The antibody Fv studied here covers a patch of a Sporosarcina flagellar protein where helices lie beside a loop, mixing aromatic side chains with charged ones. No experimental measurements enter this account: the structures and the effects on binding are all computational predictions.

Target sequence: MTEIRNCSTCKGIFEYNGLSDICPLCTKEEEKMFDIVHQFLRRRENRASTVQRIVQETGVTTTLLFKWVRKGHLHPSRFPGLGYPCENCGELITTGKICESCTNKLKSQLDAYEASQETIIEMNETYLAHGKMTREDKFNT

Starting Fv: VH: EVQLVESGGGLVQPGGSLRLSCAASGFTLSSYNMSWVRQAPGKGLEWVSLIINNGNTYYADSVKGRFIISRDNSKNTLYLQMNSLRAEDTAVYYCARDRDIDGMDVWGQGTTVTVSS VL: DIQLTQSPSFLSASVGDRVTITCRASQGFRLDMAWYQQKPGKAPKLLIYGDDKLESGVPSRFSGSGSGTEFKLTISSLQPEDFATYYCQQQFGYLPTTFGQGTRLEIK

This is the structural model for those sequences.
């Protein structure tokens, strides 16, 4: 069955092949832009370029550049000026989805929540032990 | 002039540990990315680990969690700490100066690691 | 990970022959291919980087070419010292960096 979709980039209608939400023409344009960025970065004077400089010099969008970094097509071990935004705060990172600072904040919030839930669970277990048989009561009986 | 010399290889039992050293001369090791590459007997080359000049480290999946790359800039020496060794880790281990996408231009002579009962 | 497949795996040739070794990558993105020569008991030696750039001190009879997923090392006139195993390595952007399985070149 043929499925028709709108391209996520150009909004044009295309025949969906089950693999990509980007039409063939936009795919080809992305490949052309990757080649431009590739030729720019393979020069040694450009290899440590920041995201800002790459955008300025090649015309690539930050959306595409971050996509390629996340997918490992432009690895920061080779291009040390590259990263992609933390999903929580937007600071450029090179691994994971959330930067170390945001991870620590979320862990602190989770630890506080779990401590609060332990209190609630302990109250509920006391209530259950008081008014209803617990698993331990059945075992010991 | 420019030289890398590996040492520390030997025979070790499965589950054992070894530390490889790679002494650099003729260049400043911390100014370059450095890689370990291994070659099993009669087999091809396999990249093992990379340390880049800012100190970040990267590992092949086959060694991740078991091997630790490091360097001592005061001794101009690269290291590979190998833990929980397996028979499949048996190889000649080379250190190499890694020029990013411009290839590995300087290699040591290799040091042999044999993991066997 | 990018898998590199070299062809042929083994080649027998005479001094003076033109020899071509092919390296095919598992995906079609731009790759910067390197080529290495390795003699028995010796470390690899860099010949070509960036697909087609000759490393300093490497004889001009060695050349690299290719694009997309297919890359070639060519030796225009084989010399006695060229009998060795040759490896390709992909280098642009991707980690882990990977090597082809090797091509052993021997004297006919």
């Amino acid at each position: 069955m043929t499925e028709i979709r709108n391209c996520s980039t150009c909004k044009g209608i295309f025949e969906y092949n089950g693999l990509s939400d980007i039409c063939p023409l936009c795919t080809k344009e992305e490949e052309k832009m990757f080649d431009i960025v590739h030729q720019f970065l393979r020069r040694r004077e450009n290899r440590a370029s920041t995201v800002q400089r790459i955008v300025q010099e090649t015309g690539v969008t930050t959306t595409l550049l971050f996509k390629w970094v996340r997918k490992g097509h432009l690895h920061p071990s080779r291009f040390p000026g590259l990263g992609y935004p933390c999903e929580n705060c937007g600071e450029l990172i090179t691994t994971g989805k959330i930067c170390e600072s945001c991870t620590n904040k979320l862990k602190s919030q989770l630890d506080a929540y779990e401590a609060s839930q332990e209190t609630i669970i302990e109250m509920n277990e006391t209530y259950l032990a008081h008014g209803k048989m617990t698993r331990e009561d059945k075992f010991n009986t | 002039e420019v030289q890398l010399v590996e040492s520390g290889g030997g025979l070790v039992q499965p589950g054992g540990s070894l530390r490889l050293s790679c002494a650099a001369s003729g260049f400043t090791l911390s100014s370059y990315n450095m890689s370990w590459v291994r070659q099993a007997p009669g087999k091809g080359l396999e990249w093992v680990s990379l340390i880049i000049n800012n100190g970040n480290t990267y590992y092949a999946d086959s060694v991740k969690g078991r091997f630790i790359i490091s360097r001592d800039n005061s001794k101009n020496t690269l290291y590979l700490q190998m833990n929980s060794l397996r028979a499949e880790d048996t190889a000649v281990y080379y250190c190499a100066r890694d020029r990013d996408i411009d290839g590995m231009d300087v290699w040591g002579q290799g040091t042999t690691v044999t993991v066997s009962s | 990970d990018i898998q590199l497949t070299q062809s042929p795996s083994f080649l027998s040739a005479s001094v003076g022959d033109r020899v071509t070794i092919t390296c095919r990558a598992s995906q079609g993105f731009r790759l910067d291919m390197a080529w290495y020569q390795q003699k028995p008991g010796k470390a690899p030696k860099l010949l070509i980087y960036g697909d087609d750039k000759l490393e300093s001190g490497v004889p001009s009879r060695f050349s690299g070419s290719g694009s997309g997923t297919e890359f070639k090392l060519t030796i225009s006139s084989l010399q006695p010292e060229d009998f060795a195993t040759y490896y390709c390595q992909q280098q642009f952007g991707y980690l882990p960096t990977t090597f082809g399985q090797g091509t052993r070149l021997e004297i006919k």

Numbering runs sequentially along each chain, without an antibody scheme. Binder residues are marked heavy or light, and unmarked residues belong to the target. Each step mutates the reference, the best design so far.

## Step 1: Heavy 101, light 92 and 95

Heavy Ile101→Leu alters a residue lying against Arg42, Arg47, Arg78 and Phe79. It comes with light Phe92→Leu, at a contact with Phe34, His38, Leu74 and Phe79, and light Leu95→Pro, beside His75.

The design ranks higher and becomes the reference. Both leucines keep their predecessors' partners, while the proline makes no lasting contact. The pose shifts: heavy Asp102 trades salt bridges with Arg44 and Arg47 for one with Arg42, and light Gln27 and Phe29 gain contacts with His73 and Glu30, respectively. Better overall seating may explain the gain.

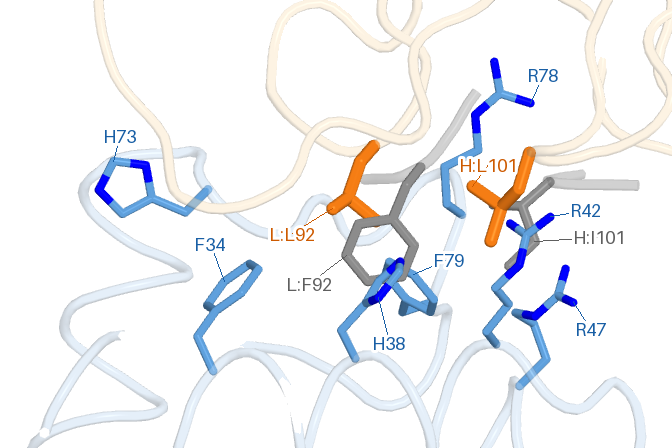
Light Phe92→Leu and heavy Ile101→Leu near Phe34, Arg42 and Phe79, with old side chains gray, new ones orange and target residues blue. The close-ups each come from a single predicted structure, whose polar contacts are dashed; the text goes by what most predictions agree on, which may be fewer bonds.

## Step 2: Both CDR3 loops

Heavy Asp98→Gly removes a salt bridge to Arg78, and heavy Leu101→Phe enlarges the residue among the arginines. Light Tyr94→Trp changes a contact with Gly72 and His75, and light Pro96→Ser one with Ser77 and the hydrogen-bonded Arg78.

Predicted affinity is far lower, and no reliable pose emerges. Disturbing three contacts with Arg78 at once is a plausible cause.

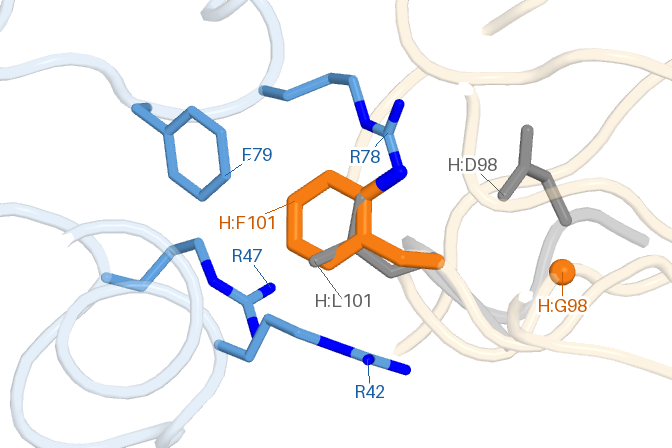
Heavy Leu101→Phe and Asp98→Gly beside Arg42, Arg47, Arg78 and Phe79.

## Step 3: Around Ser77 and the arginines

Heavy Leu50→Met and light Gly50→Leu replace residues that graze Arg78 and Arg42, respectively. Heavy Tyr58→Phe changes a contact with Ser77, and light Thr97→Asp a hydrogen bond to Arg78.

This variant ranks lower. Yet heavy Phe58 spreads over His75, Pro76 and Ser77, light Leu50 meets Arg42, and light Asp97 pairs with Arg78. Heavy Asp102 returns from Arg42 to its earlier partners, so the added contacts may cost the seating gained in step 1.

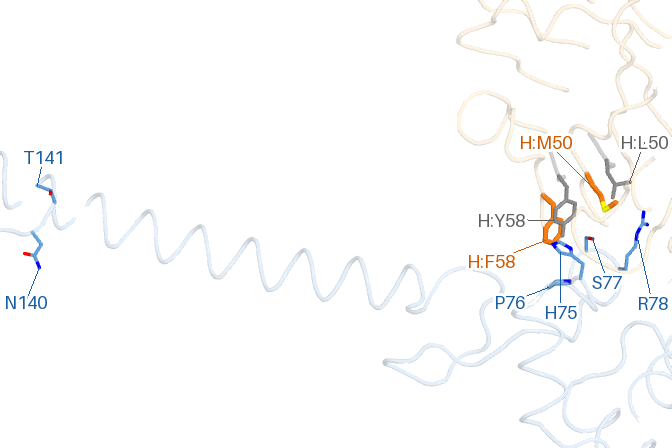
Heavy Tyr58→Phe and Leu50→Met near His75, Pro76, Ser77 and Arg78.

## Step 4: Heavy 100, light 29 and 97

Heavy Asp100→Ser replaces an acid bridging Arg47 and Arg78. Light Phe29→Lys replaces a ring against Glu30, Glu31, Phe34 and His73, and light Thr97→Val removes a hydroxyl at Arg78.

The design is predicted to bind more weakly. Light Lys29 forms a salt bridge with Glu30, but the serine and valine only skim the target. One new ion pair probably cannot repay the loss of two, along with the ring.

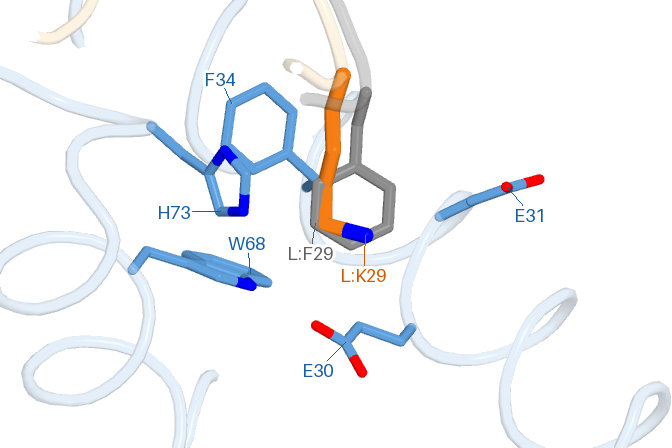
Light Phe29→Lys among Glu30, Glu31, Phe34, Trp68 and His73.

## Step 5: Heavy 57 and 100, light 94 and 96

Heavy Thr57→Ser lies away from the target, while heavy Asp100→Glu lengthens the acid at Arg47 and Arg78. Light Tyr94→Phe and Pro96→Ser alter the contacts with Gly72 and His75, and with Ser77 and Arg78.

The result ranks far lower. Heavy Glu100 pairs with Arg44 and Arg47, leaving Arg78. Light Phe94 keeps His75 but loses the backbone bond to Gly72, and light Ser96 disengages. Proline's rigidity may be what holds this loop against the target.

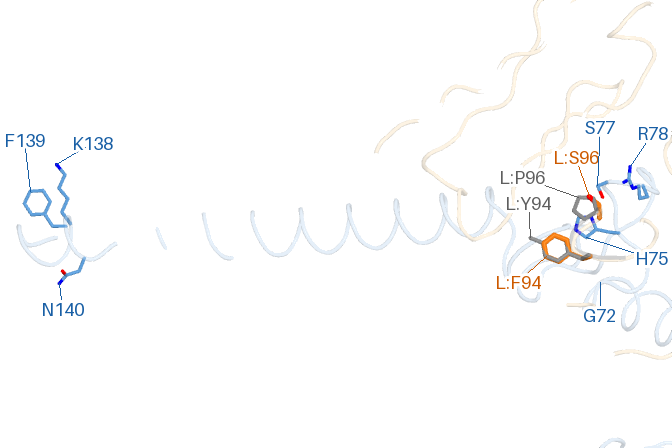
Light Tyr94→Phe and Pro96→Ser near Gly72, His75, Ser77 and Arg78.

## Step 6: The light chain at His38

Light Phe29→Ile and Leu92→Gln change two residues resting on Phe34. Light Asp32→Asn neutralizes an acid that bonds to His38 and Arg42.

Predicted affinity is much lower. Light Ile29 loses touch with the target, and light Asn32 keeps His38 but not the salt bridge. Light Gln92 bonds to the His73 backbone while leaving Phe34, Leu74 and Phe79. Lost hydrophobic cover and lost charge probably both matter.

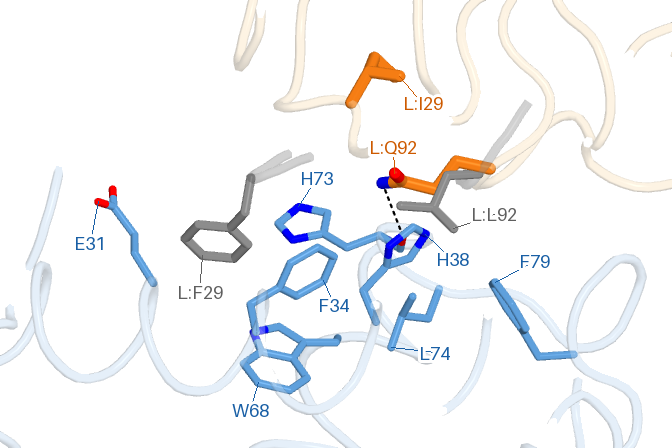
Light Leu92→Gln and Phe29→Ile near Phe34, His38, His73 and Leu74.

## Step 7: Either side of Phe79

Heavy Leu101→Gly and light Leu92→Phe replace the two leucines touching Phe79, and light Gln91→Ser shortens a residue whose backbone bonds to Arg78.

The variant ranks lower. That backbone bond survives, but heavy Gly101 scarcely reaches the target. Light Phe92 abandons Phe34, His38 and Leu74 for Arg47 and Arg78, perhaps drawn into the space the heavy leucine vacates.

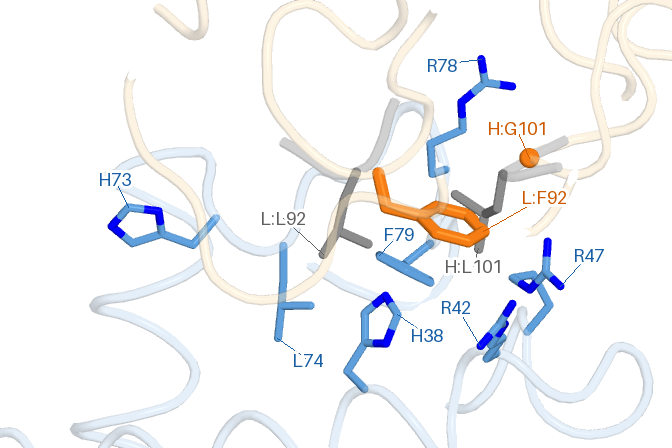
Light Leu92→Phe and heavy Leu101→Gly near His38, Arg47, Arg78 and Phe79.

## Step 8: Light CDR3 and heavy 58

Light Leu92→Tyr enlarges the residue on Phe34 and Leu74, and light Tyr94→Asp puts a charge at the Gly72 and His75 contact. Light Pro96→Ile and heavy Tyr58→Phe alter neighbors of Ser77.

The design is predicted to bind far more weakly. Light Tyr92 adds His73, and light Ile96 and heavy Phe58 reach His75, but light Asp94 hardly engages. Light 96 and heavy Asp100 both lose their bonds to Arg78, which suggests a loosened hold on the target loop.

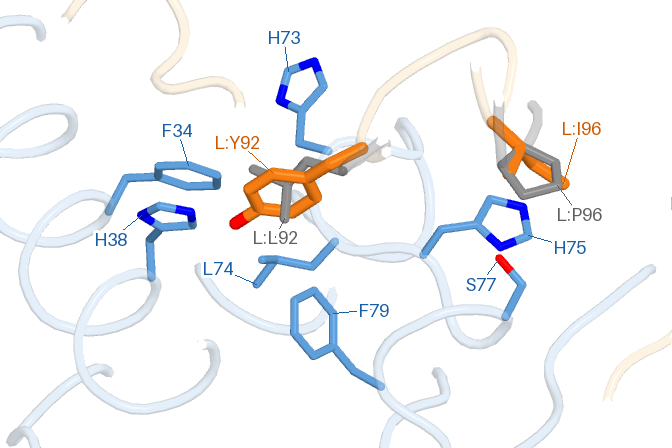
Light Leu92→Tyr and Pro96→Ile near Phe34, His73, His75 and Ser77.

## Step 9: Light 94 and the periphery

Light Tyr94→Asn changes the contact with Gly72 and His75, and light Thr97→Ser the hydrogen bond to Arg78. Heavy Asn33→His and light Gly28→Leu replace residues that brush Arg78 and His73, respectively.

Predicted affinity is higher, and all four mutations pass into the reference. Light Asn94 keeps the backbone bond to Gly72 and adds a hydrogen bond to His75; the other three touch only faintly. Light Gln27 now bonds to His73, and light Leu92 to the His75 backbone. This richer network may account for the gain, though no mutation is tested alone.

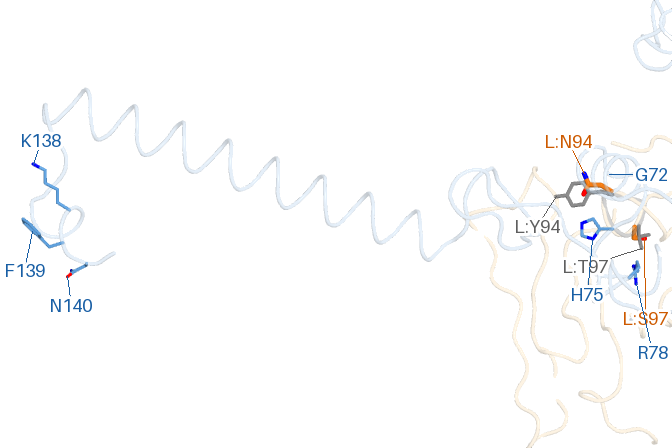
Light Tyr94→Asn and Thr97→Ser near Gly72, His75 and Arg78.

## Step 10: Around Arg78

Heavy Leu50→Trp enlarges a marginal neighbor of Ser77 and Arg78. Heavy Leu101→His puts a polar ring among the arginines, and light Gln91→Glu charges a residue lying on Arg78.

The design ranks lower. Heavy Trp50 bonds to Ser77 and presses on Arg78, but light Glu91 gains no salt bridge. Heavy His101 loses Arg42, and heavy Asp98 loses its pairing with Arg78, possibly through crowding.

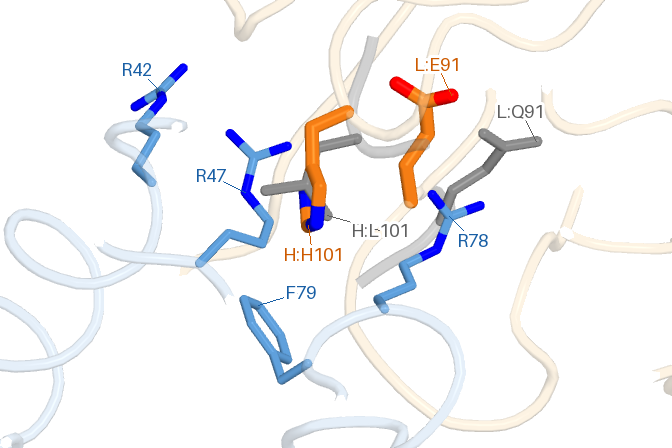
Heavy Leu101→His and light Gln91→Glu beside Arg42, Arg47, Arg78 and Phe79.

## Step 11: Two acids and a ring

Heavy Asp102→Glu lengthens the acid bridging Arg42 and Arg44. Light Asp32→His replaces the partner of His38 and Arg42, and light Phe29→Val shrinks the residue on Phe34 and His73.

This combination ranks far lower and yields no dependable pose. Both acids at Arg42 change together, which may leave its charge poorly compensated.

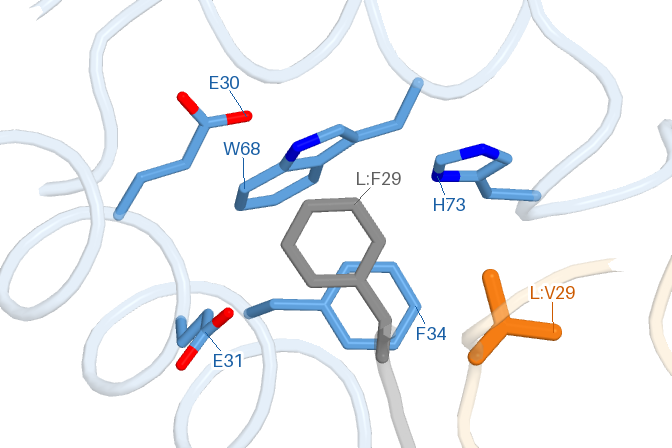
Light Phe29→Val among Glu30, Glu31, Phe34, Trp68 and His73.

## Step 12: Light 28, 32 and 96

Light Leu28→Phe enlarges a residue skimming Thr27 and Glu31. Light Asp32→Ser removes the charge at Arg42, and light Pro96→Ile alters a contact with His75 and Arg78.

Predicted affinity is again far lower, with the pose uncertain. Every variant replacing light Asp32 or Pro96 so far shares this large drop, making those two mutations the likelier causes.

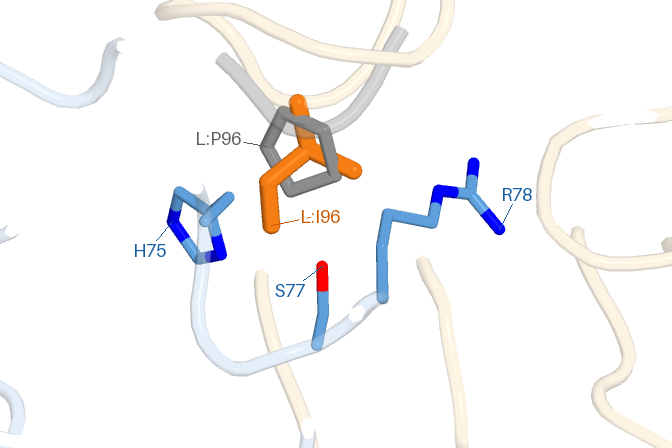
Light Pro96→Ile beside His75, Ser77 and Arg78.

## Step 13: Heavy 102, light 28 and 91

Heavy Asp102→Asn neutralizes the partner of Arg42 and Arg44. Light Gln91→Trp adds bulk at Arg78, and light Leu28→Ile reshapes the slight contact with Thr27 and Glu31.

The variant is predicted to bind much more weakly and cannot be placed with confidence. Lost charge or steric crowding could each be responsible.

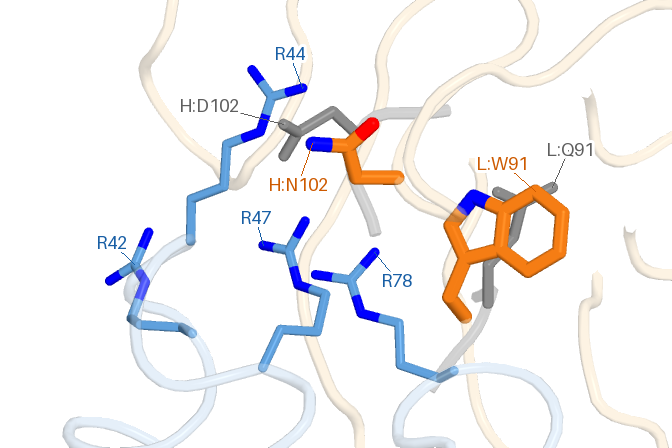
Heavy Asp102→Asn and light Gln91→Trp near Arg42, Arg44, Arg47 and Arg78.

## Step 14: Four starting residues

Heavy His33→Asn and light Leu28→Gly revert peripheral contacts, near Arg78 and Glu31 respectively. Light Leu92→Phe and Asn94→Tyr revert two residues hydrogen-bonded to His75.

The design ranks lower. Both rings pack against the target, but the two bonds to His75 disappear, as does that from light Gln27 to His73. This supports the reading of step 9.

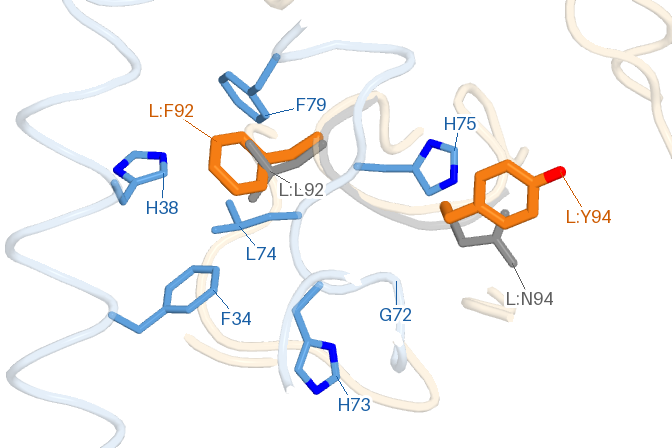
Light Leu92→Phe and Asn94→Tyr near Phe34, Gly72, Leu74 and His75.

## What the target favors

The best design is that of step 9, which ranks far higher than the start, with a moderately confident interface. It carries heavy Asn33→His and Ile101→Leu, and light Gly28→Leu, Phe92→Leu, Tyr94→Asn, Leu95→Pro and Thr97→Ser.

Final Fv: VH: EVQLVESGGGLVQPGGSLRLSCAASGFTLSSYHMSWVRQAPGKGLEWVSLIINNGNTYYADSVKGRFIISRDNSKNTLYLQMNSLRAEDTAVYYCARDRDLDGMDVWGQGTTVTVSS VL: DIQLTQSPSFLSASVGDRVTITCRASQLFRLDMAWYQQKPGKAPKLLIYGDDKLESGVPSRFSGSGSGTEFKLTISSLQPEDFATYYCQQQLGNPPSTFGQGTRLEIK

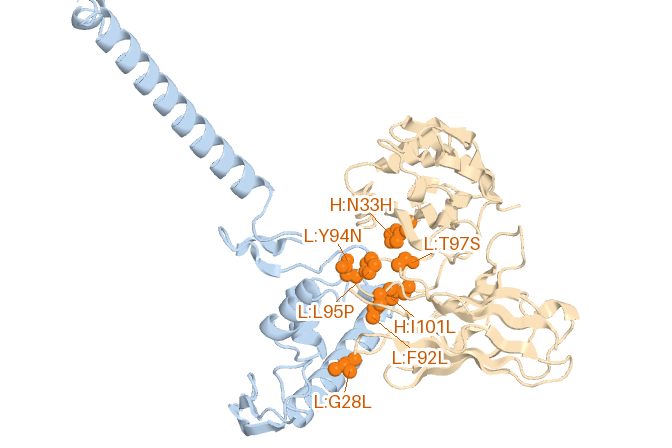
The whole final complex, with the target pale blue, the binder pale orange and side chains differing from the start as orange spheres.

Because the mutations come in groups, the preferences at single positions are inferences. The predictions favor short acids facing the target's arginines: heavy Asp98 at Arg78, heavy Asp100 at Arg47 and Arg78, heavy Asp102 at Arg42 and Arg44, and light Asp32 at Arg42. They favor leucines at heavy 101 and light 92 around Phe79, and the ring of light Phe29 over Phe34 and His73. Along the target loop, they favor a small, neutral hydrogen-bonding residue, light Asn94, at Gly72 and His75, with light Gln91 and Pro96 holding Arg78.

The changes to avoid are neutralizing or lengthening the acids, replacing light Pro96 or Phe29, exchanging the two leucines for rings, polar residues or glycine, and adding bulk around Arg78. In these models, a new contact seldom repays the disruption of an established one.